# Reading a Nanobody's Interface with General Stress Protein 26

Let's begin with the patch of general stress protein 26 that our nanobody covers. It includes a stretch of helix, a neighbouring strand and the loops around them, and it mixes nonpolar side chains with polar and charged groups.

Here is the target: MSDDTLDTFWKLVKDVHTCMMTTRDGNHLRARPMAPLFDETTHEIRFLTQLSSHKTDELASNPDCNLAFANPSKGDYVSVSGQAYLTQDRKLIDLLWKDDFKAWFKNGKDDPDVGVIRVVPAQAEYWDSNGALKQAWEVFKAKHSDTQPDMGENKKLSP

And here is the starting binder: EVQLVESGGGVVQPGGSLRLSCAASGFTLPPLIMYWYRQAAGIERELIARITISGVTKYVDSVKGRFTISRDNSENTMYLQMNSLRAEDTGLYYCAALSEIPDIGGTRFYWGQGTLVTVSS

Structure prediction before any mutation:
Amino acid sequence: MSDDTLDTFWKLVKDVHTCMMTTRDGNHLRARPMAPLFDETTHEIRFLTQLSSHKTDELASNPDCNLAFANPSKGDYVSVSGQAYLTQDRKLIDLLWKDDFKAWFKNGKDDPDVGVIRVVPAQAEYWDSNGALKQAWEVFKAKHSDTQPDMGENKKLSP
Amino acid sequence: EVQLVESGGGVVQPGGSLRLSCAASGFTLPPLIMYWYRQAAGIERELIARITISGVTKYVDSVKGRFTISRDNSENTMYLQMNSLRAEDTGLYYCAALSEIPDIGGTRFYWGQGTLVTVSS
């Protein structure tokens, strides 16, 4: 087994087809199942999404999120905390697109409601086979997305 | 510089109409989502309507059927048509936008300065 905690992290998350994404909804946290797509080169976890979805409005006003991966049958548990960014980058949509997504987008990958959530991890941690907590990742691109500064405005946190 | 400028506020009688505009300038790409918020005196700003870059709209229940949000991506302008105005619609109306930041791949939420709408007899 690799001693590299980062390699272990990627192995664990790739073995799980669904994670729970937690976002802030006003004074509450909300979570839903999401199908992650991994990019080990950029260290991003990505999701195709509908720009019109409720979670997109939540992420717009507060980009902080958590991704929870659990495989109870193997005893694998991973927590990723980071910030979410939205894009309609054509190259990224084409790279991530799979034909089974047509069920969600009537115009296919060219549907103008198609977007990508890019989660940039600030902290990634997992519990090893002995139950010990491991830090695969700590802040490496901190402050790319922060509280939205505005002249004479406080950040808007309510959807 | 990025800027959101609201216009079209004013004083109207109950049952009247107003059309608000929000001009967005300095954005390299059209905003992914644009929003109208409303703030009555002593109350936190509330989201009342939003429209995605693809034109998908959402409204809070209190304005459904009376307000219509629209946007013109070629002019980077958003509108709010407000009909059948009521006294409780009085407040400061803010434009906001979620936009991609080019080159670094992030997103940022921007606010306008607000335009005042007063509904009174």

Residues are numbered sequentially along each chain, so these are not conventional antibody numbers. Every structure and binding outcome here is computed, with nothing measured in the lab.

At the outset, the binder's CDR2 loop faces target Ser52 and Asp57, with binder Arg50 and Lys58 forming salt bridges to the aspartate. CDR1 rests against target Leu86 and Gln88, while CDR3 reaches target Ala60, Leu86, Thr87 and Arg118. We compare each candidate with the parent sequence, meaning the best design so far.

## 1. Arg108Lys

Under Arg108Lys, predicted binding to the target is essentially unaffected. This CDR3 position has no persistent contact with the target as either arginine or lysine, and the edit preserves its positive charge, so there is probably little to disturb. The parent sequence stays.

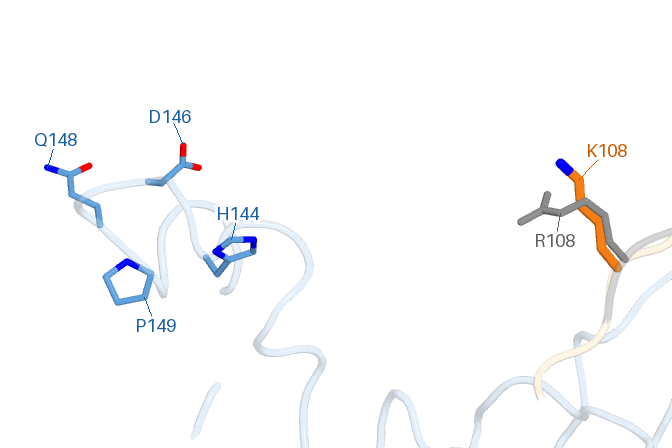
Arg108Lys is shown with the old side chain in gray, the new one in orange, and target His144, Asp146, Gln148 and Pro149 in blue. Here and below, any dashes link polar atoms that lie close in one sampled model; the discussion ignores those that don't recur across predictions.

## 2. Asp103Glu

With Asp103Glu in place, the binder is predicted to outbind the parent sequence by a wide margin. The edit lengthens an acidic CDR3 side chain by one methylene group. Neither version holds a contact with the target, so the contacts leave this gain unexplained. We carry Glu103 forward.

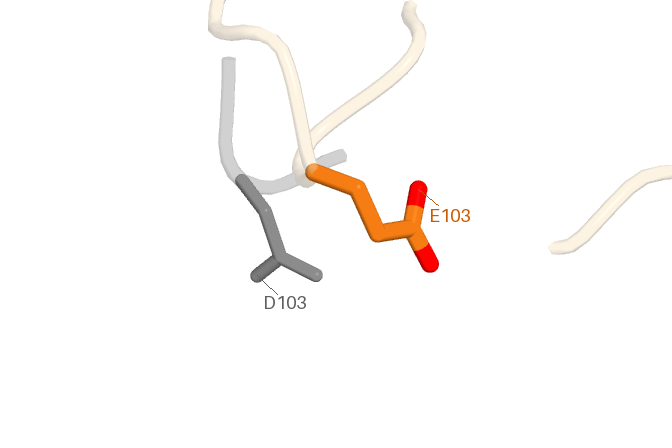
Asp103Glu is shown with no target residue near enough to draw.

## 3. Thr107Glu

In this model, Thr107Glu appears to leave the binder far worse at binding the target. In CDR3, Thr107 lies against target Leu86 and hydrogen bonds to its backbone. With glutamate, the binder cannot be placed reliably, so we have no new contacts to interpret. A long, charged side chain plausibly fits poorly where a compact one meets the strand. We keep threonine.

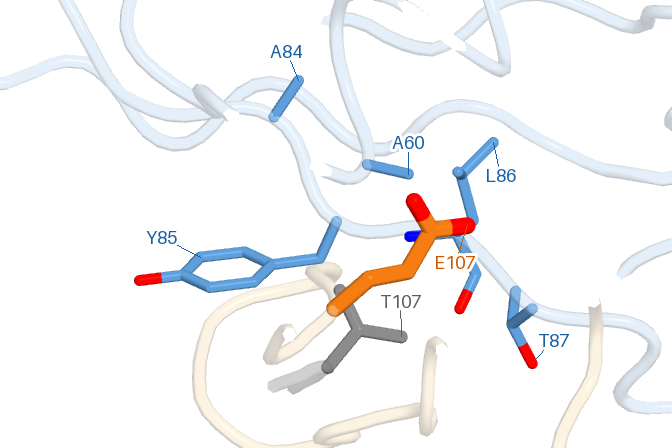
Thr107Glu is overlaid on the earlier pose, beside target Ala60, Ala84, Tyr85, Leu86 and Thr87.

## 4. Ile53Arg

The prediction for Ile53Arg is that it makes the binder bind the target worse. Ile53, in CDR2, only grazes target Leu51 and Gln88. Arginine forms a hydrogen bond to that glutamine, and binder Leu32 picks up contact with target Thr87. However, binder Tyr35 loses its hydrogen bond to target Asp57 and its packing against Asp57 and Ala60. Those losses on the helix may outweigh the gains, and the edit is dropped.

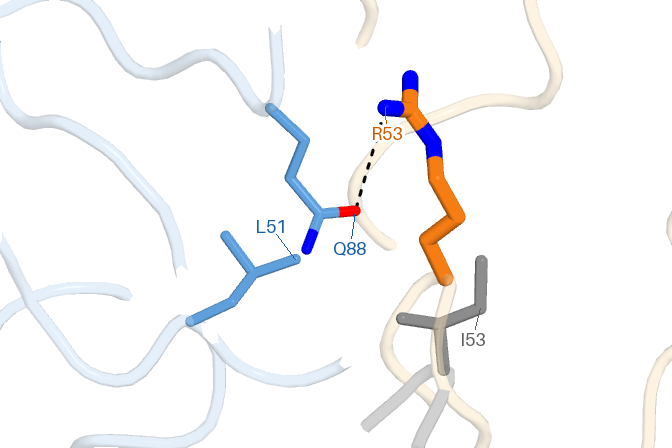
Ile53Arg is shown with target Leu51 and Gln88.

## 5. Leu98Phe

If the binder is given Leu98Phe, it is expected to bind the target better. Both side chains at this CDR3 position touch target Ala60 on the helix and Leu86 on the strand, and the larger ring may fill that nonpolar space more fully. The pose changes, costing binder Tyr35 its packing against target Asp57 and Ala60, and binder Arg50 its packing against Asp57. Even so, Phe98 joins the parent sequence.

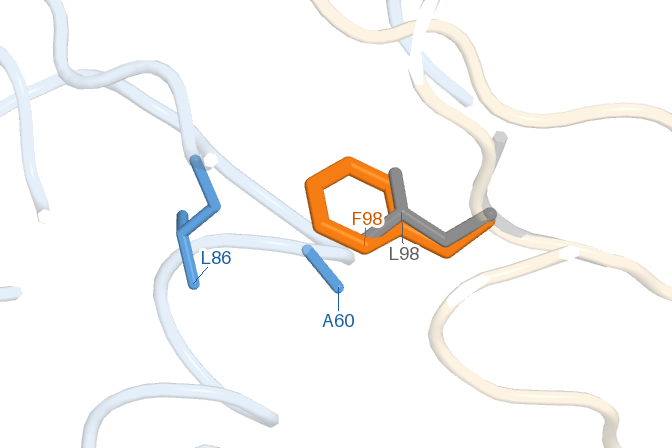
Leu98Phe is shown by target Ala60 and Leu86, with the old binder overlaid on the new pose.

## 6. Thr52Lys

Under Thr52Lys, computed binding is far worse. Binder Thr52, in CDR2, sits against target Ser52. Lysine reaches further, contacting target Leu51, hydrogen bonding to target Thr56 and the backbones of Leu51 and Ser53, and forming a salt bridge with target Asp57.

But notice what happens elsewhere as the binder moves. Its Arg50 loses a hydrogen bond to the backbone of target Ser52, its Leu32 leaves target Gln88, and its Thr107 stops packing against target Leu86. Making room for lysine seems to spoil the wider fit, so threonine stays.

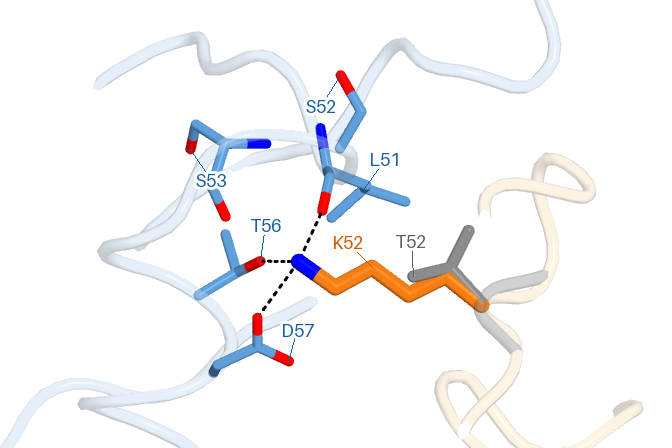
Thr52Lys is shown among target Leu51, Ser52, Ser53, Thr56 and Asp57, with the old binder overlaid on the new pose.

## 7. Ser54Gly

With Ser54Gly in place, the modelled binder appears to outbind the parent sequence. This CDR2 serine contacts target Pro112 and hydrogen bonds to target Asp113, whereas glycine just brushes the proline. The binder resettles, bringing its Ile33 against target Thr56. Glycine has no side chain and allows more backbone shapes, which may let the binder seat itself better. We carry Gly54 forward.

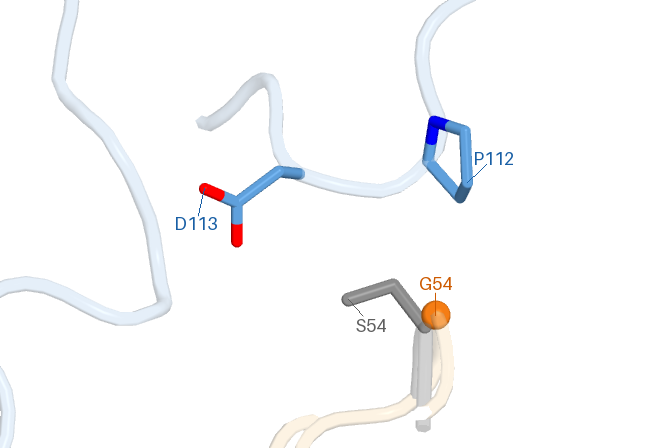
Ser54Gly is shown beside target Pro112 and Asp113.

## 8. Arg108Phe

In this model, Arg108Phe appears to leave the binder much worse at binding the target. In the current parent sequence, Arg108 only skims target Met151. Phenylalanine settles against target Lys155, the pose moves, and binder Ile33 loses target Thr56. Perhaps the ring draws CDR3 into a less favorable arrangement. Arginine stays.

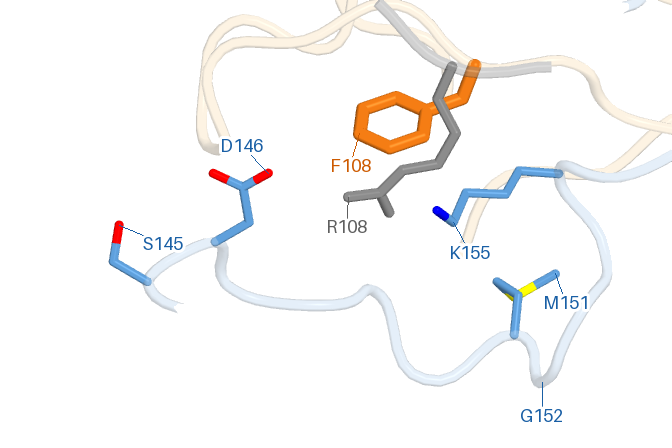
Arg108Phe is shown with target Ser145, Asp146, Met151, Gly152 and Lys155.

## 9. Phe98Leu

For Phe98Leu, the prediction is that the binder binds the target worse. Leucine still reaches target Ala60 and Leu86. In the altered pose, binder Tyr35 regains its packing against target Asp57 and Ala60, and binder Phe109 meets target Ser61, while binder Ile33 leaves target Thr56. So the preference for the ring holds with Gly54 present too, and we keep Phe98.

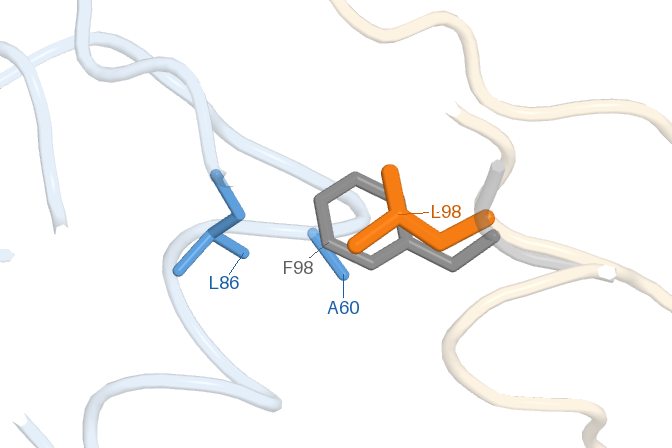
Phe98Leu is shown with target Ala60 and Leu86.

## 10. Thr52Ile

If the binder is given Thr52Ile, it is expected to bind the target worse. Isoleucine keeps threonine's contact with target Ser52 and adds target Leu51 and Asp113, but the binder shifts and its Ile33 comes off target Thr56. Taken with the lysine result, this suggests that position 52 suits a small, neutral, polar side chain. The parent sequence is unchanged.

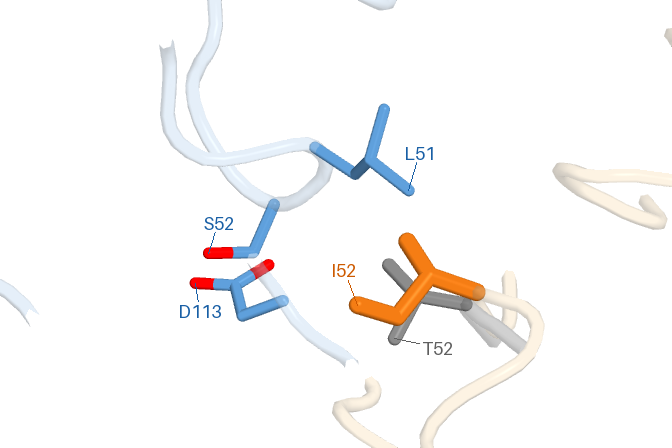
Thr52Ile is shown with target Leu51, Ser52 and Asp113.

## 11. Phe98Ser

Under Phe98Ser, predicted binding is far worse. Where phenylalanine spans target Ala60 and Leu86, serine scarcely reaches the alanine. Again the pose moves and binder Ile33 loses target Thr56. We now have an order of phenylalanine, then leucine, then serine, consistent with a site that rewards nonpolar bulk. Phe98 remains.

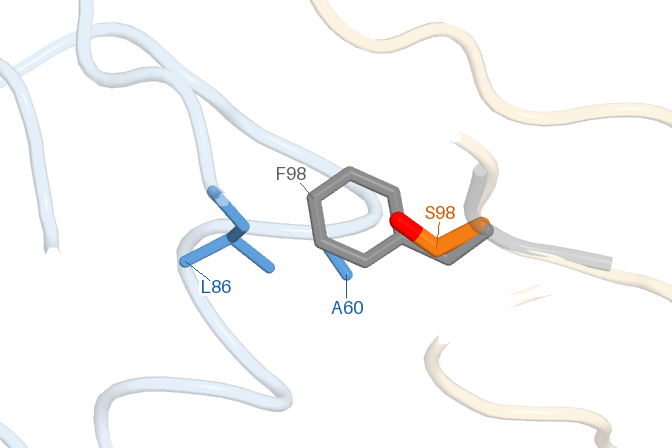
Phe98Ser is shown with target Ala60 and Leu86.

## 12. Phe109Leu

With Phe109Leu in place, the binder is predicted to outbind the parent sequence. This CDR3 phenylalanine rests on target Ala60, while leucine makes only glancing contact with target Ala60 and Ser61. As the pose adjusts, binder Tyr35 recovers its packing against target Asp57 and Ala60. The smaller side chain may be giving that tyrosine room to approach the helix. We carry Leu109 forward.

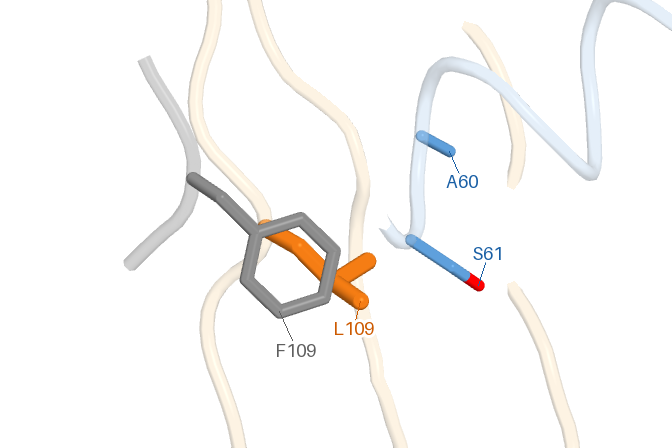
Phe109Leu is shown beside target Ala60 and Ser61.

## 13. Ile104Val

In this model, Ile104Val appears to leave the binder no better or worse at binding the target. Shortening this CDR3 side chain removes its contact with target Asp150, while binder Lys58 gains a salt bridge to target Asp57. The changes may cancel, or neither may matter much. We stay with isoleucine.

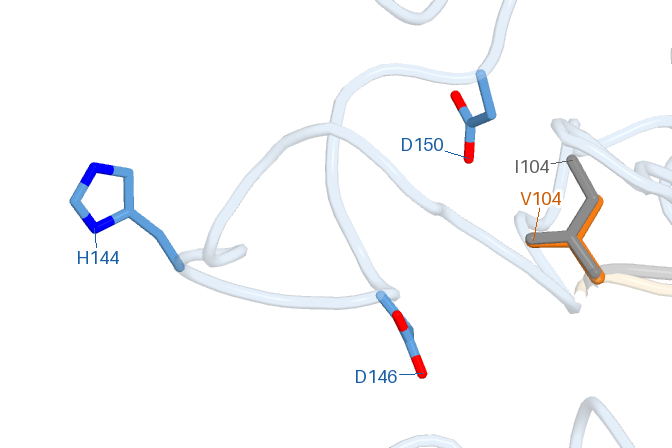
Ile104Val is shown with target His144, Asp146 and Asp150.

## 14. Arg108Ser

The computed verdict on Arg108Ser is that the binder binds the target about as before. Neither residue keeps a stable contact with the target here. Since serine does about as well as arginine, the positive charge seems dispensable, and the earlier penalty more likely comes from phenylalanine itself. The parent sequence keeps Arg108.

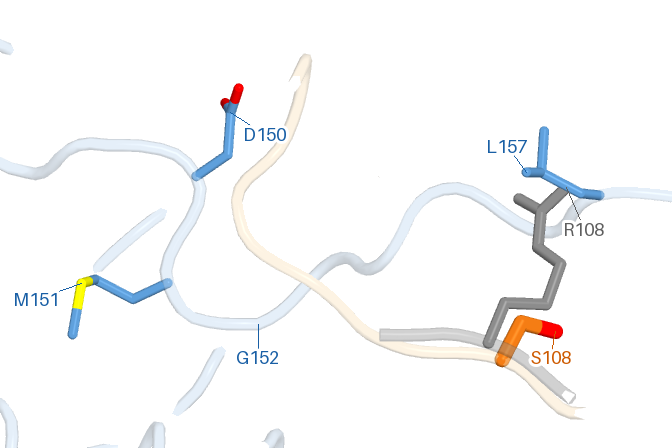
Arg108Ser is shown with target Asp150, Met151, Gly152 and Leu157.

## 15. Leu32Phe

If the binder is given Leu32Phe, it is predicted to bind the target worse. Leu32, in CDR1, touches target Leu86 and Gln88, and phenylalanine adds target Leu51 and Thr87. Binder Lys58 also gains a salt bridge to target Asp57, and binder Phe98 and Thr107 reach target Thr56 and Tyr85, respectively.

Yet binder Glu100 and Thr107 lose their hydrogen bonds to the target backbone at Gln88 and Leu86. The ring may be crowding CDR3 out of alignment with the strand, and we keep leucine.

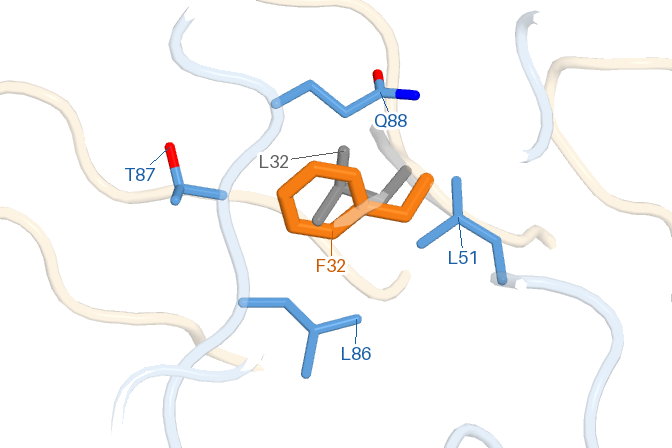
Leu32Phe is shown with target Leu51, Leu86, Thr87 and Gln88.

## What this target wants from a binder

The best design overall carries Ser54Gly+Leu98Phe+Asp103Glu+Phe109Leu. It is predicted to bind far better than the start, and its interface is modelled with confidence.

Here is its sequence: EVQLVESGGGVVQPGGSLRLSCAASGFTLPPLIMYWYRQAAGIERELIARITIGGVTKYVDSVKGRFTISRDNSENTMYLQMNSLRAEDTGLYYCAAFSEIPEIGGTRLYWGQGTLVTVSS

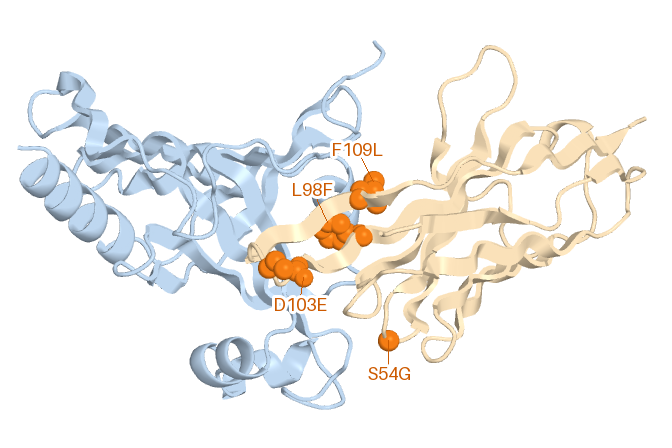
The whole final complex is shown with the target in pale blue, the binder in pale orange, and side chains that differ from the start as orange spheres.

The predictions favor an aromatic ring at binder position 98, spanning target Ala60 and Leu86, with polar contacts on either side. Along the target strand, binder Glu100 and Thr107 hydrogen bond to the backbone, while Leu32 supplies modest nonpolar bulk. On the helix, binder Tyr35 and Arg50 engage target Asp57, binder Ile33 meets target Thr56, and binder Lys58 hydrogen bonds to target His54. Of these supporting positions, only 32 and 107 are tested directly.

Elsewhere on the binder, the predictions favor compact residues, with threonine at 52, glycine at 54 and leucine over phenylalanine at 109. They also strongly favor glutamate at 103, for reasons the contacts do not reveal, and they tolerate arginine, lysine or serine at 108.

They argue against shrinking position 98, enlarging 52, or placing phenylalanine at 32 or 108, arginine at 53 or glutamate at 107. Several of those edits add contacts and still weaken predicted binding, so whenever a side chain gains a contact on this target, check what the rest of the binder gives up.